User: My target is a DUF4399 domain-containing protein: MTPANAHAKDGKNGVYFIEPRGDNPVVGQEFVAKFGVKGYELAPASAGLQEGTGHHHLIIDGPAFVEKGQEIPFDDTHLHFGKAQKEGTVKLSPGEHTLTLQFADAKHRSFGKKFAKRITVVVE
The starting design is a 64-residue minibinder: QNMTREEKKALLKEYYEEKSDLFAKMNRLFGDRDNPRIRRRFEEALAEARAVQVKIKEIDRELQ

Here is the predicted structure of the unmutated complex.
């Protein structure tokens, strides 16, 4: 059984991967990651700071979460989905990688561990 | 003439849209960064996003 609910057991608030699914999923070198969130509404960064809203970030081969209130870095290991995207195409070299989904506010300040999820993918 | 508070907010919105567009470009280029031509385009987009961020911080300071 693979519940669509990968964010948090017991229906808790959090973030989750709609795709890829499963334990240590096997993916091609190019794949689409799909994101979900419960407990916040998705909004673009251009909408500004609004209570209860944020957008997704994807961290490649990094920590399990960014500390609450810390800014998500601008670099080549942090993909920013500031247009409120619910998915992104990812290209990775073969081998094991981690993907951390992190939710953050319009100023890119992390909502912390509760709104983060790290998975391992096996890229072929 | 000084910009009104509402004009500054509108400009911020435009800058955040520009920064988000640059990140979308960087996301598309991410996987091919080992190619020197793609790496250069990625680095250019990153530099532009950082420049936009400076402008955003200036406006944020004025709105405090």
How does it sit on the target?

Advisor: Every structure and binding effect here is predicted; none is measured. I mark target residues as such, and all others are the binder's.

Two helices form the binding face. On helix 1, K13, Y16 and E17 meet target S46, D21 pairs with target K83, and S20 and N27 hydrogen-bond to the target backbone. In the connecting loop, D32 and R33 form salt bridges with target K91 and D76. Both helices surround target F74, using K19, F23, L46, R50 and Q53. Each candidate is compared with its parent, the best design so far.

User: Would you keep D21W+F23E+D32W+L46I or drop it?

Advisor: Drop it; predicted binding suffers greatly, and no reliable pose emerges. The replacements remove the acids paired with target K83 and K91, swap a ring against target F74 for a charge, and reshape another contact with it. Any of these could contribute.

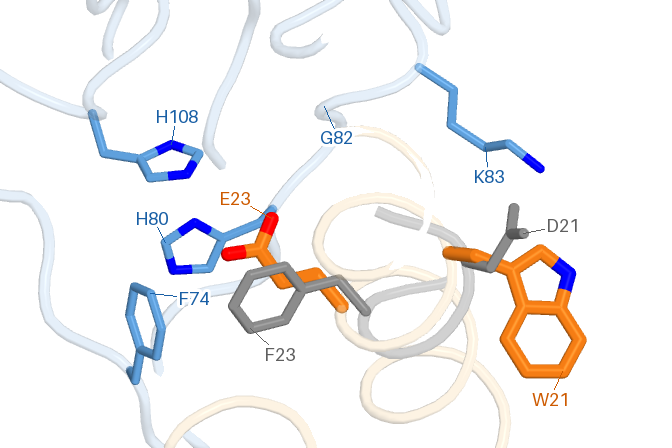
D21W and F23E overlaid on the parent's pose near target F74, H80 and K83, with old side chains gray, new ones orange and target residues blue. Each close-up shows one of several predicted models, with close polar atoms joined by dashes; the text goes by what most predictions agree on, which may be fewer bonds.

User: Would D60I be preferred over the parent?

Advisor: No, the parent is predicted to bind better. D60 on helix 2 forms a salt bridge with target K107, which isoleucine cannot do. That may be the cost, though the candidate's pose is too uncertain to tell.

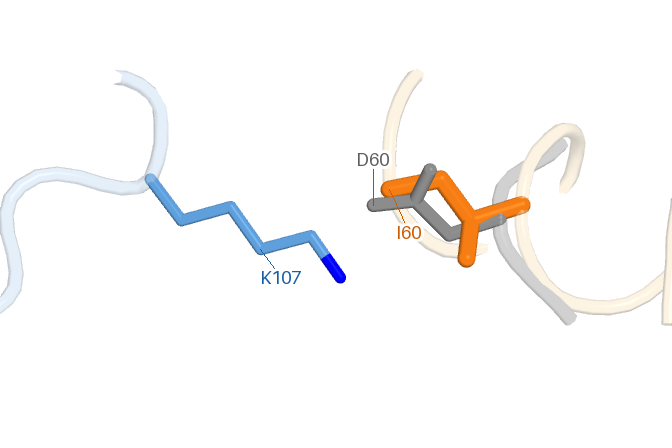
D60I beside target K107.

User: True or false: K19M would cost some binding.

Advisor: False; it gains a great deal of predicted binding and becomes the parent. Methionine keeps this helix 1 position against target F74 and H108 but loses the hydrogen bond to the latter, while F30 and R33 stop packing against target D76. An uncharged side chain plausibly suits this aromatic patch better than lysine, whose charge is costly to shield from water.

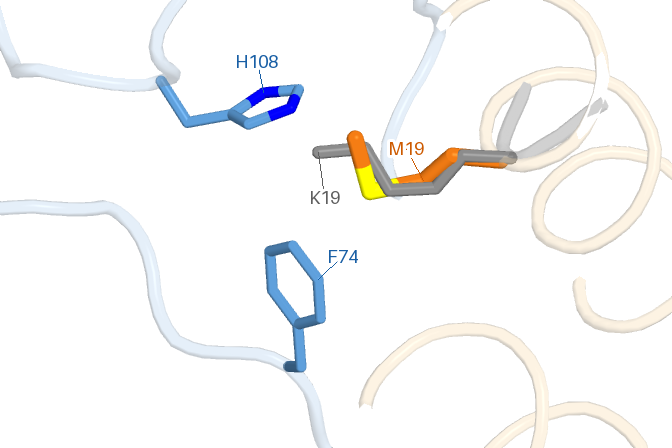
K19M with target F74 and H108.

User: Would Y16H+M19L be a stronger or a weaker candidate?

Advisor: Stronger, the prediction suggests, so both replacements carry forward. H16 lies against target A45 and S46 as tyrosine does, and L19 retains target F74 and H108. D60 loses its salt bridge, so the contacts don't explain the gain.

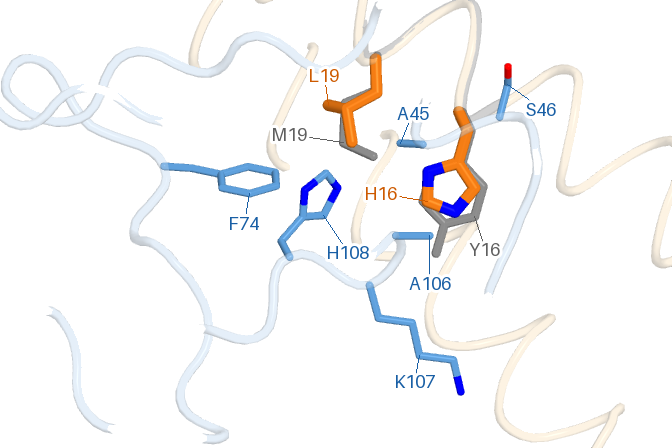
Y16H and M19L near target A45, S46, F74 and H108.

User: Is M26A+D60I likely to hurt the interaction?

Advisor: Yes, it is expected to hurt badly. M26 on helix 1 only grazes target D75, and alanine makes no lasting contact. The new isoleucine rests against target K107, but L46 loses target F74. Since D60I also fares worse alone, it is the likelier cause.

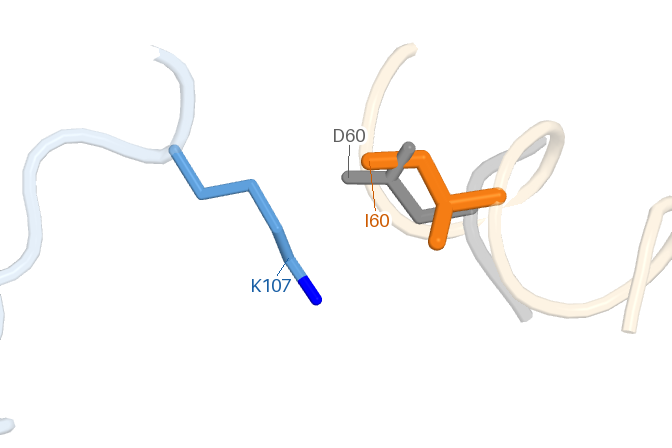
D60I next to target K107.

User: Would you keep Q53N or drop it?

Advisor: Either way; predicted binding hardly shifts, so the parent stays. The shorter amide on helix 2 still reaches target F74, suggesting that glutamine's extra length is dispensable.

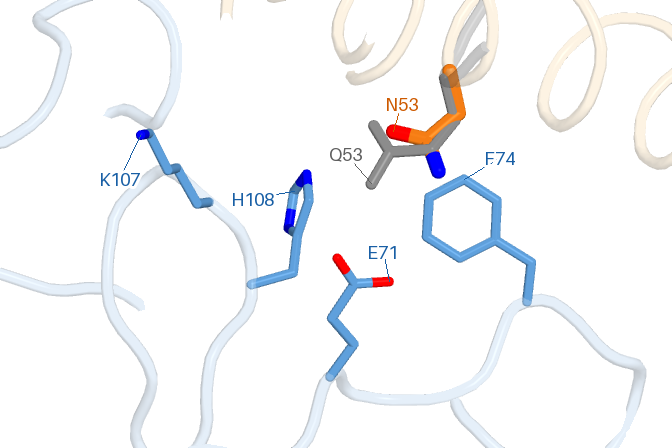
Q53N among target E71, F74, K107 and H108.

User: Would M26R+N27A be preferred over the parent?

Advisor: No, modelled binding is better in the parent. R26 gains a salt bridge with target D76. A27 contacts target L79, V90 and the K91 backbone, but lacks asparagine's hydrogen bond to the target H80 backbone. Contacts rearrange along helix 1, with L19 losing target H108 and S20 no longer resting on target G82. The asparagine may help hold this helix in register.

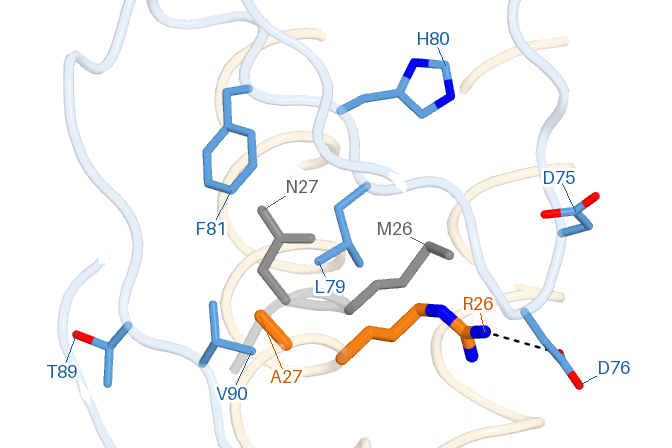
M26R and N27A near target D76, L79, H80 and V90.

User: True or false: L46Y+Q53W would cost some binding.

Advisor: True, much predicted binding is lost. Y46 adds a hydrogen bond to the target F74 backbone, and W53 extends to target E71 and H108. However, R50 loses its own bond to that backbone, and L19 loses target H108. The larger rings seem to displace useful contacts.

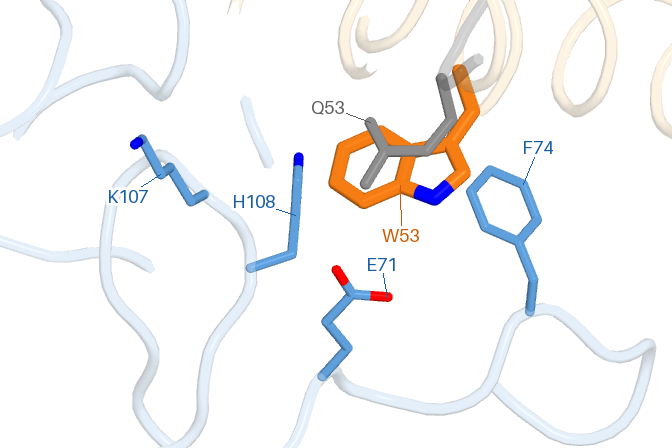
Q53W with target E71, F74 and H108.

User: Would K13L+D21E+N27L+F42V be stronger or weaker?

Advisor: Far weaker by prediction, with no dependable pose. In the parent, these positions meet target S46, K83, H80 and D76, respectively. Leucine cannot make N27's side-chain hydrogen bond, but with four replacements the cause stays open.

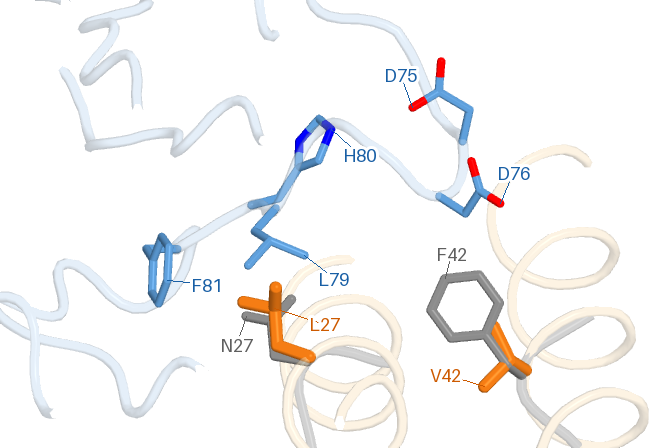
N27L and F42V overlaid on the parent's pose near target D76, L79 and H80.

User: Is L19Q+M26A+F30H+Q53N likely to hurt the interaction?

Advisor: No, it is predicted to help, and all four replacements enter the parent. Q19 stays against target F74 and hydrogen-bonds to target H108, as the original lysine does, but without a charge. Late in helix 1, H30 gives up phenylalanine's contacts with target I60 and L92, keeps target L79, and hydrogen-bonds to the target D76 backbone. A26 has no stable contact, and N53 retains target F74. The new hydrogen bonds may explain the gain, although neither is tested alone.

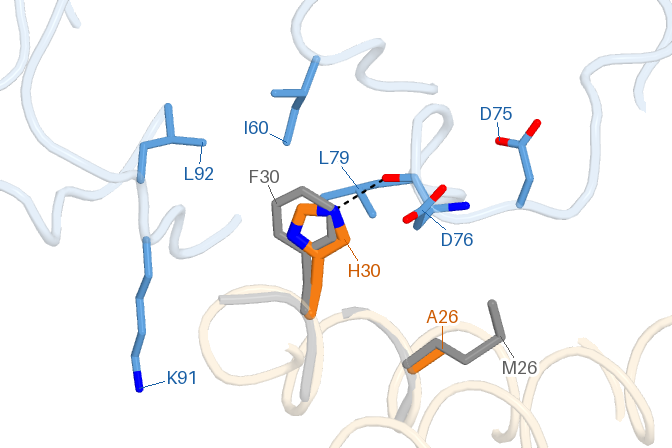
F30H and M26A near target I60, D75, D76, L79 and L92.

User: Would you keep D21E+H30N or drop it?

Advisor: Drop it; computed binding suffers. E21 preserves the salt bridge with target K83, and N30 still bonds to the target D76 backbone. Missing are histidine's packing against target D76 and L79, and a salt bridge between R39 on helix 2 and target D76. The ring may therefore supply more than a hydrogen bond.

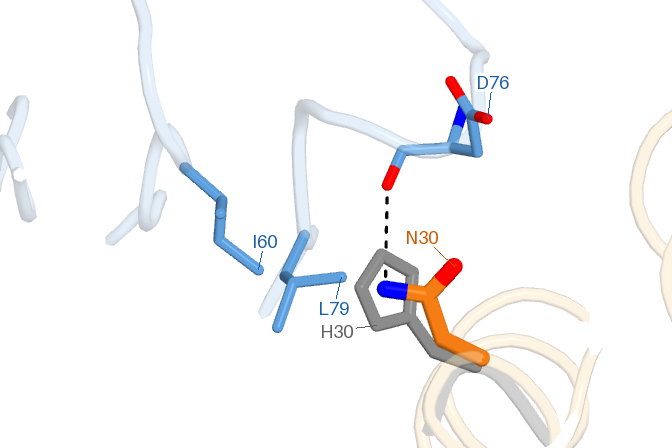
H30N with target I60, D76 and L79.

User: Would D21Y+R33Y be preferred over the parent?

Advisor: No, the parent is expected to bind better. Salt bridges to target K83 and D76 give way to glancing tyrosine contacts. These charged residues apparently favor oppositely charged partners over neutral rings.

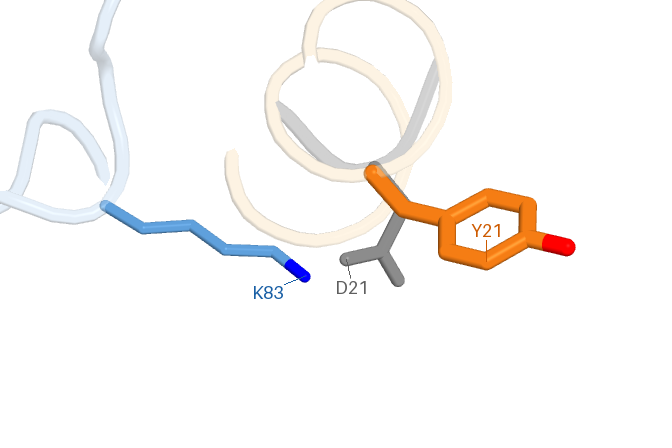
D21Y beside target K83.

User: True or false: E17W+H30D+R33Q+R39Q would cost some binding.

Advisor: True, the predicted loss is large, and the binder cannot be placed reliably. Both arginines paired with target D76 become neutral, while D30 brings a like charge nearby, which probably repels it. The bulk of W17, where glutamate meets target S46, may also matter.

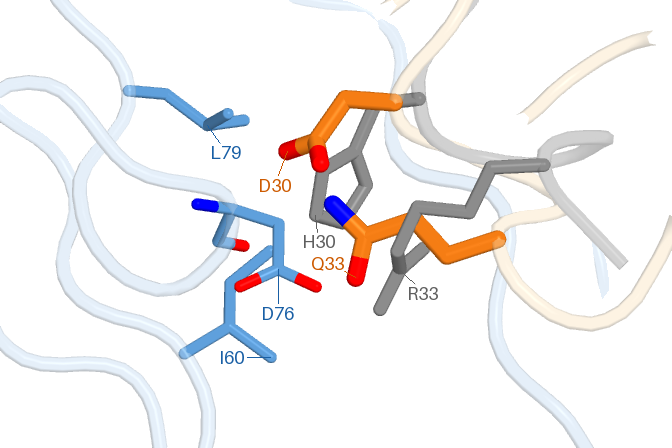
H30D and R33Q overlaid on the parent's pose near target I60, D76 and L79.

User: Would F42K+R50H be stronger or weaker?

Advisor: Much weaker, as modelled. On helix 2, K42 keeps phenylalanine's contact with target D76 and adds a bond to its backbone, but R39 loses its salt bridge there. H50 touches target F74 without arginine's backbone hydrogen bond. Lysine may compete with R39, and histidine may be too short to make that bond.

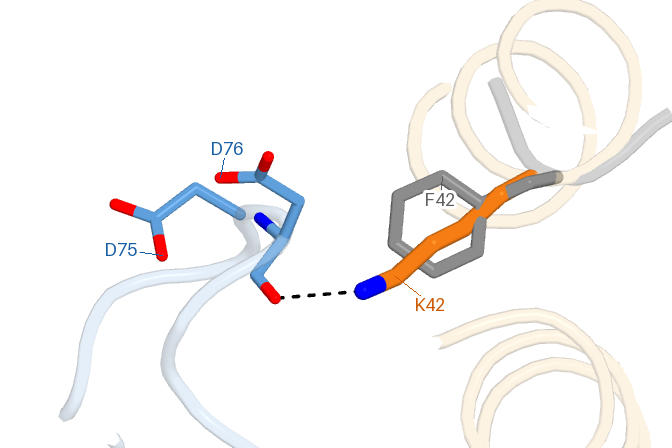
F42K beside target D75 and D76.

User: Is H16K+R33V likely to hurt the interaction?

Advisor: Yes, severely, according to the prediction. K16 loses histidine's contacts with target A45 and S46, and V33 loses the salt bridge with target D76. The binder shifts, and H30's backbone bond disappears too. Releasing two widely separated contacts may unsettle the whole face.

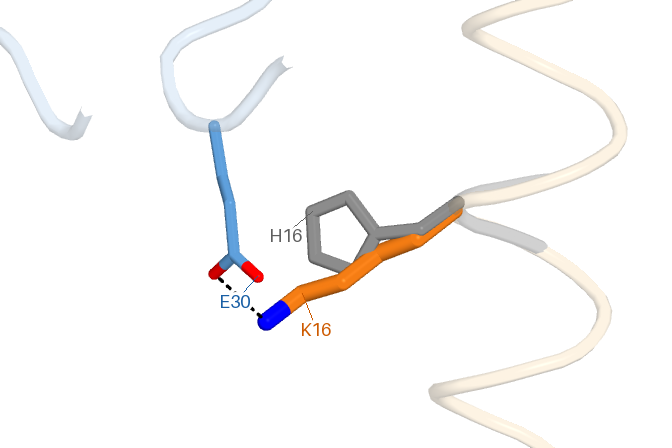
H16K with target E30, the parent binder overlaid on the candidate's pose.

User: Would you keep F23Y or drop it?

Advisor: Drop it; predicted binding falls. Tyrosine on helix 1 still lies against target F74 and H80, but L46 loses its contact with target F74. The only addition is a hydroxyl, which perhaps crowds this spot or lacks a polar partner.

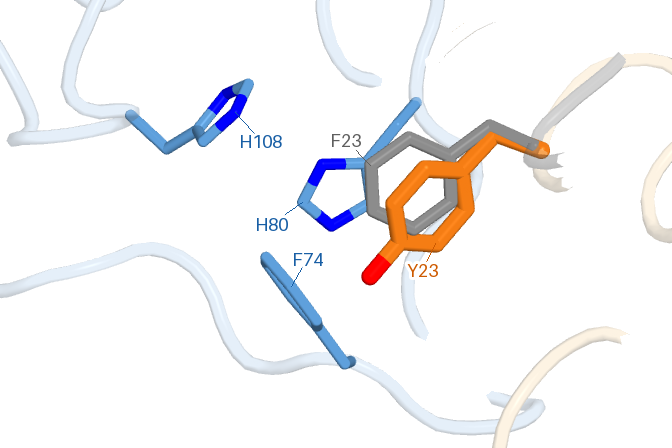
F23Y among target F74, H80 and H108.

User: Would S20T+K57N be preferred over the parent?

Advisor: No; their predicted binding is about equal, so the parent stays. T20 touches target G82 and K83 but lacks serine's backbone hydrogen bond. On helix 2, N57 trades a salt bridge with target E71 for a hydrogen bond to target K107. Either the lost bonds matter little or the changes offset each other.

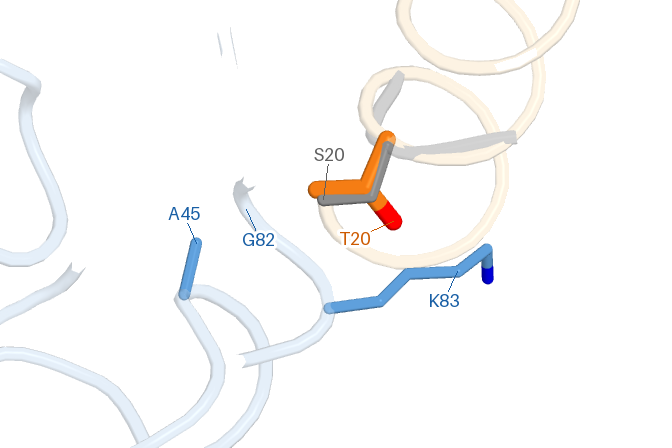
S20T near target A45, G82 and K83.

User: True or false: D21W+H30W+G31E+K57H would cost some binding.

Advisor: True, computed binding drops sharply, leaving no trustworthy pose. The replacements remove the charged partners of target K83 and E71, enlarge the ring beside target D76, and replace a flexible loop glycine near target K91. Their effects cannot be separated.

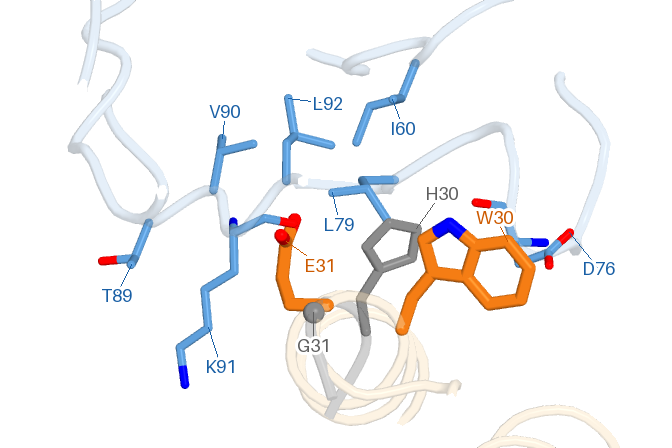
H30W and G31E overlaid on the parent's pose near target D76, L79 and K91.

User: Which design is best overall?

Advisor: The one carrying Y16H+K19Q+M26A+F30H+Q53N, which is predicted to bind far better than the start and has a confidently modelled interface. Its sequence is: QNMTREEKKALLKEYHEEQSDLFAKANRLHGDRDNPRIRRRFEEALAEARAVNVKIKEIDRELQ

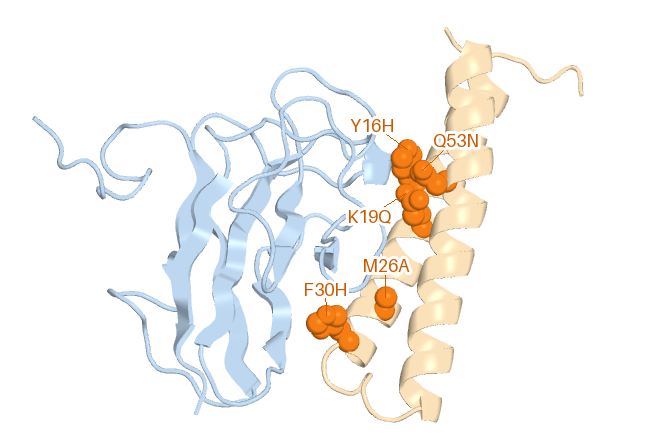
The final complex, with the target pale blue, the binder pale orange and side chains that differ from the start as orange spheres.

User: What does this target want from a binder?

Advisor: The predictions favor a close fit around target F74: phenylalanine at 23, leucine at 46, arginine at 50 reaching the backbone, and either amide at 53. The clearest lesson is an uncharged side chain at 19, where methionine, leucine and glutamine all appear in improved candidates.

Around target D76, they favor H30, with its ring and hydrogen bond, alongside F42 and the positive R33 and R39. Acids at 21 and 32 complement target K83 and K91, N27 bonds to the target H80 backbone, and H16 covers target A45 and S46. Most of these preferences are inferred from combined replacements, so they are less certain.

The predictions argue against large rings at 46 and 53 together, tyrosine at 23, isoleucine at 60, and removing the charged partners of target D76 and K83. They also discourage adding a contact that displaces the existing ones around target F74 or D76.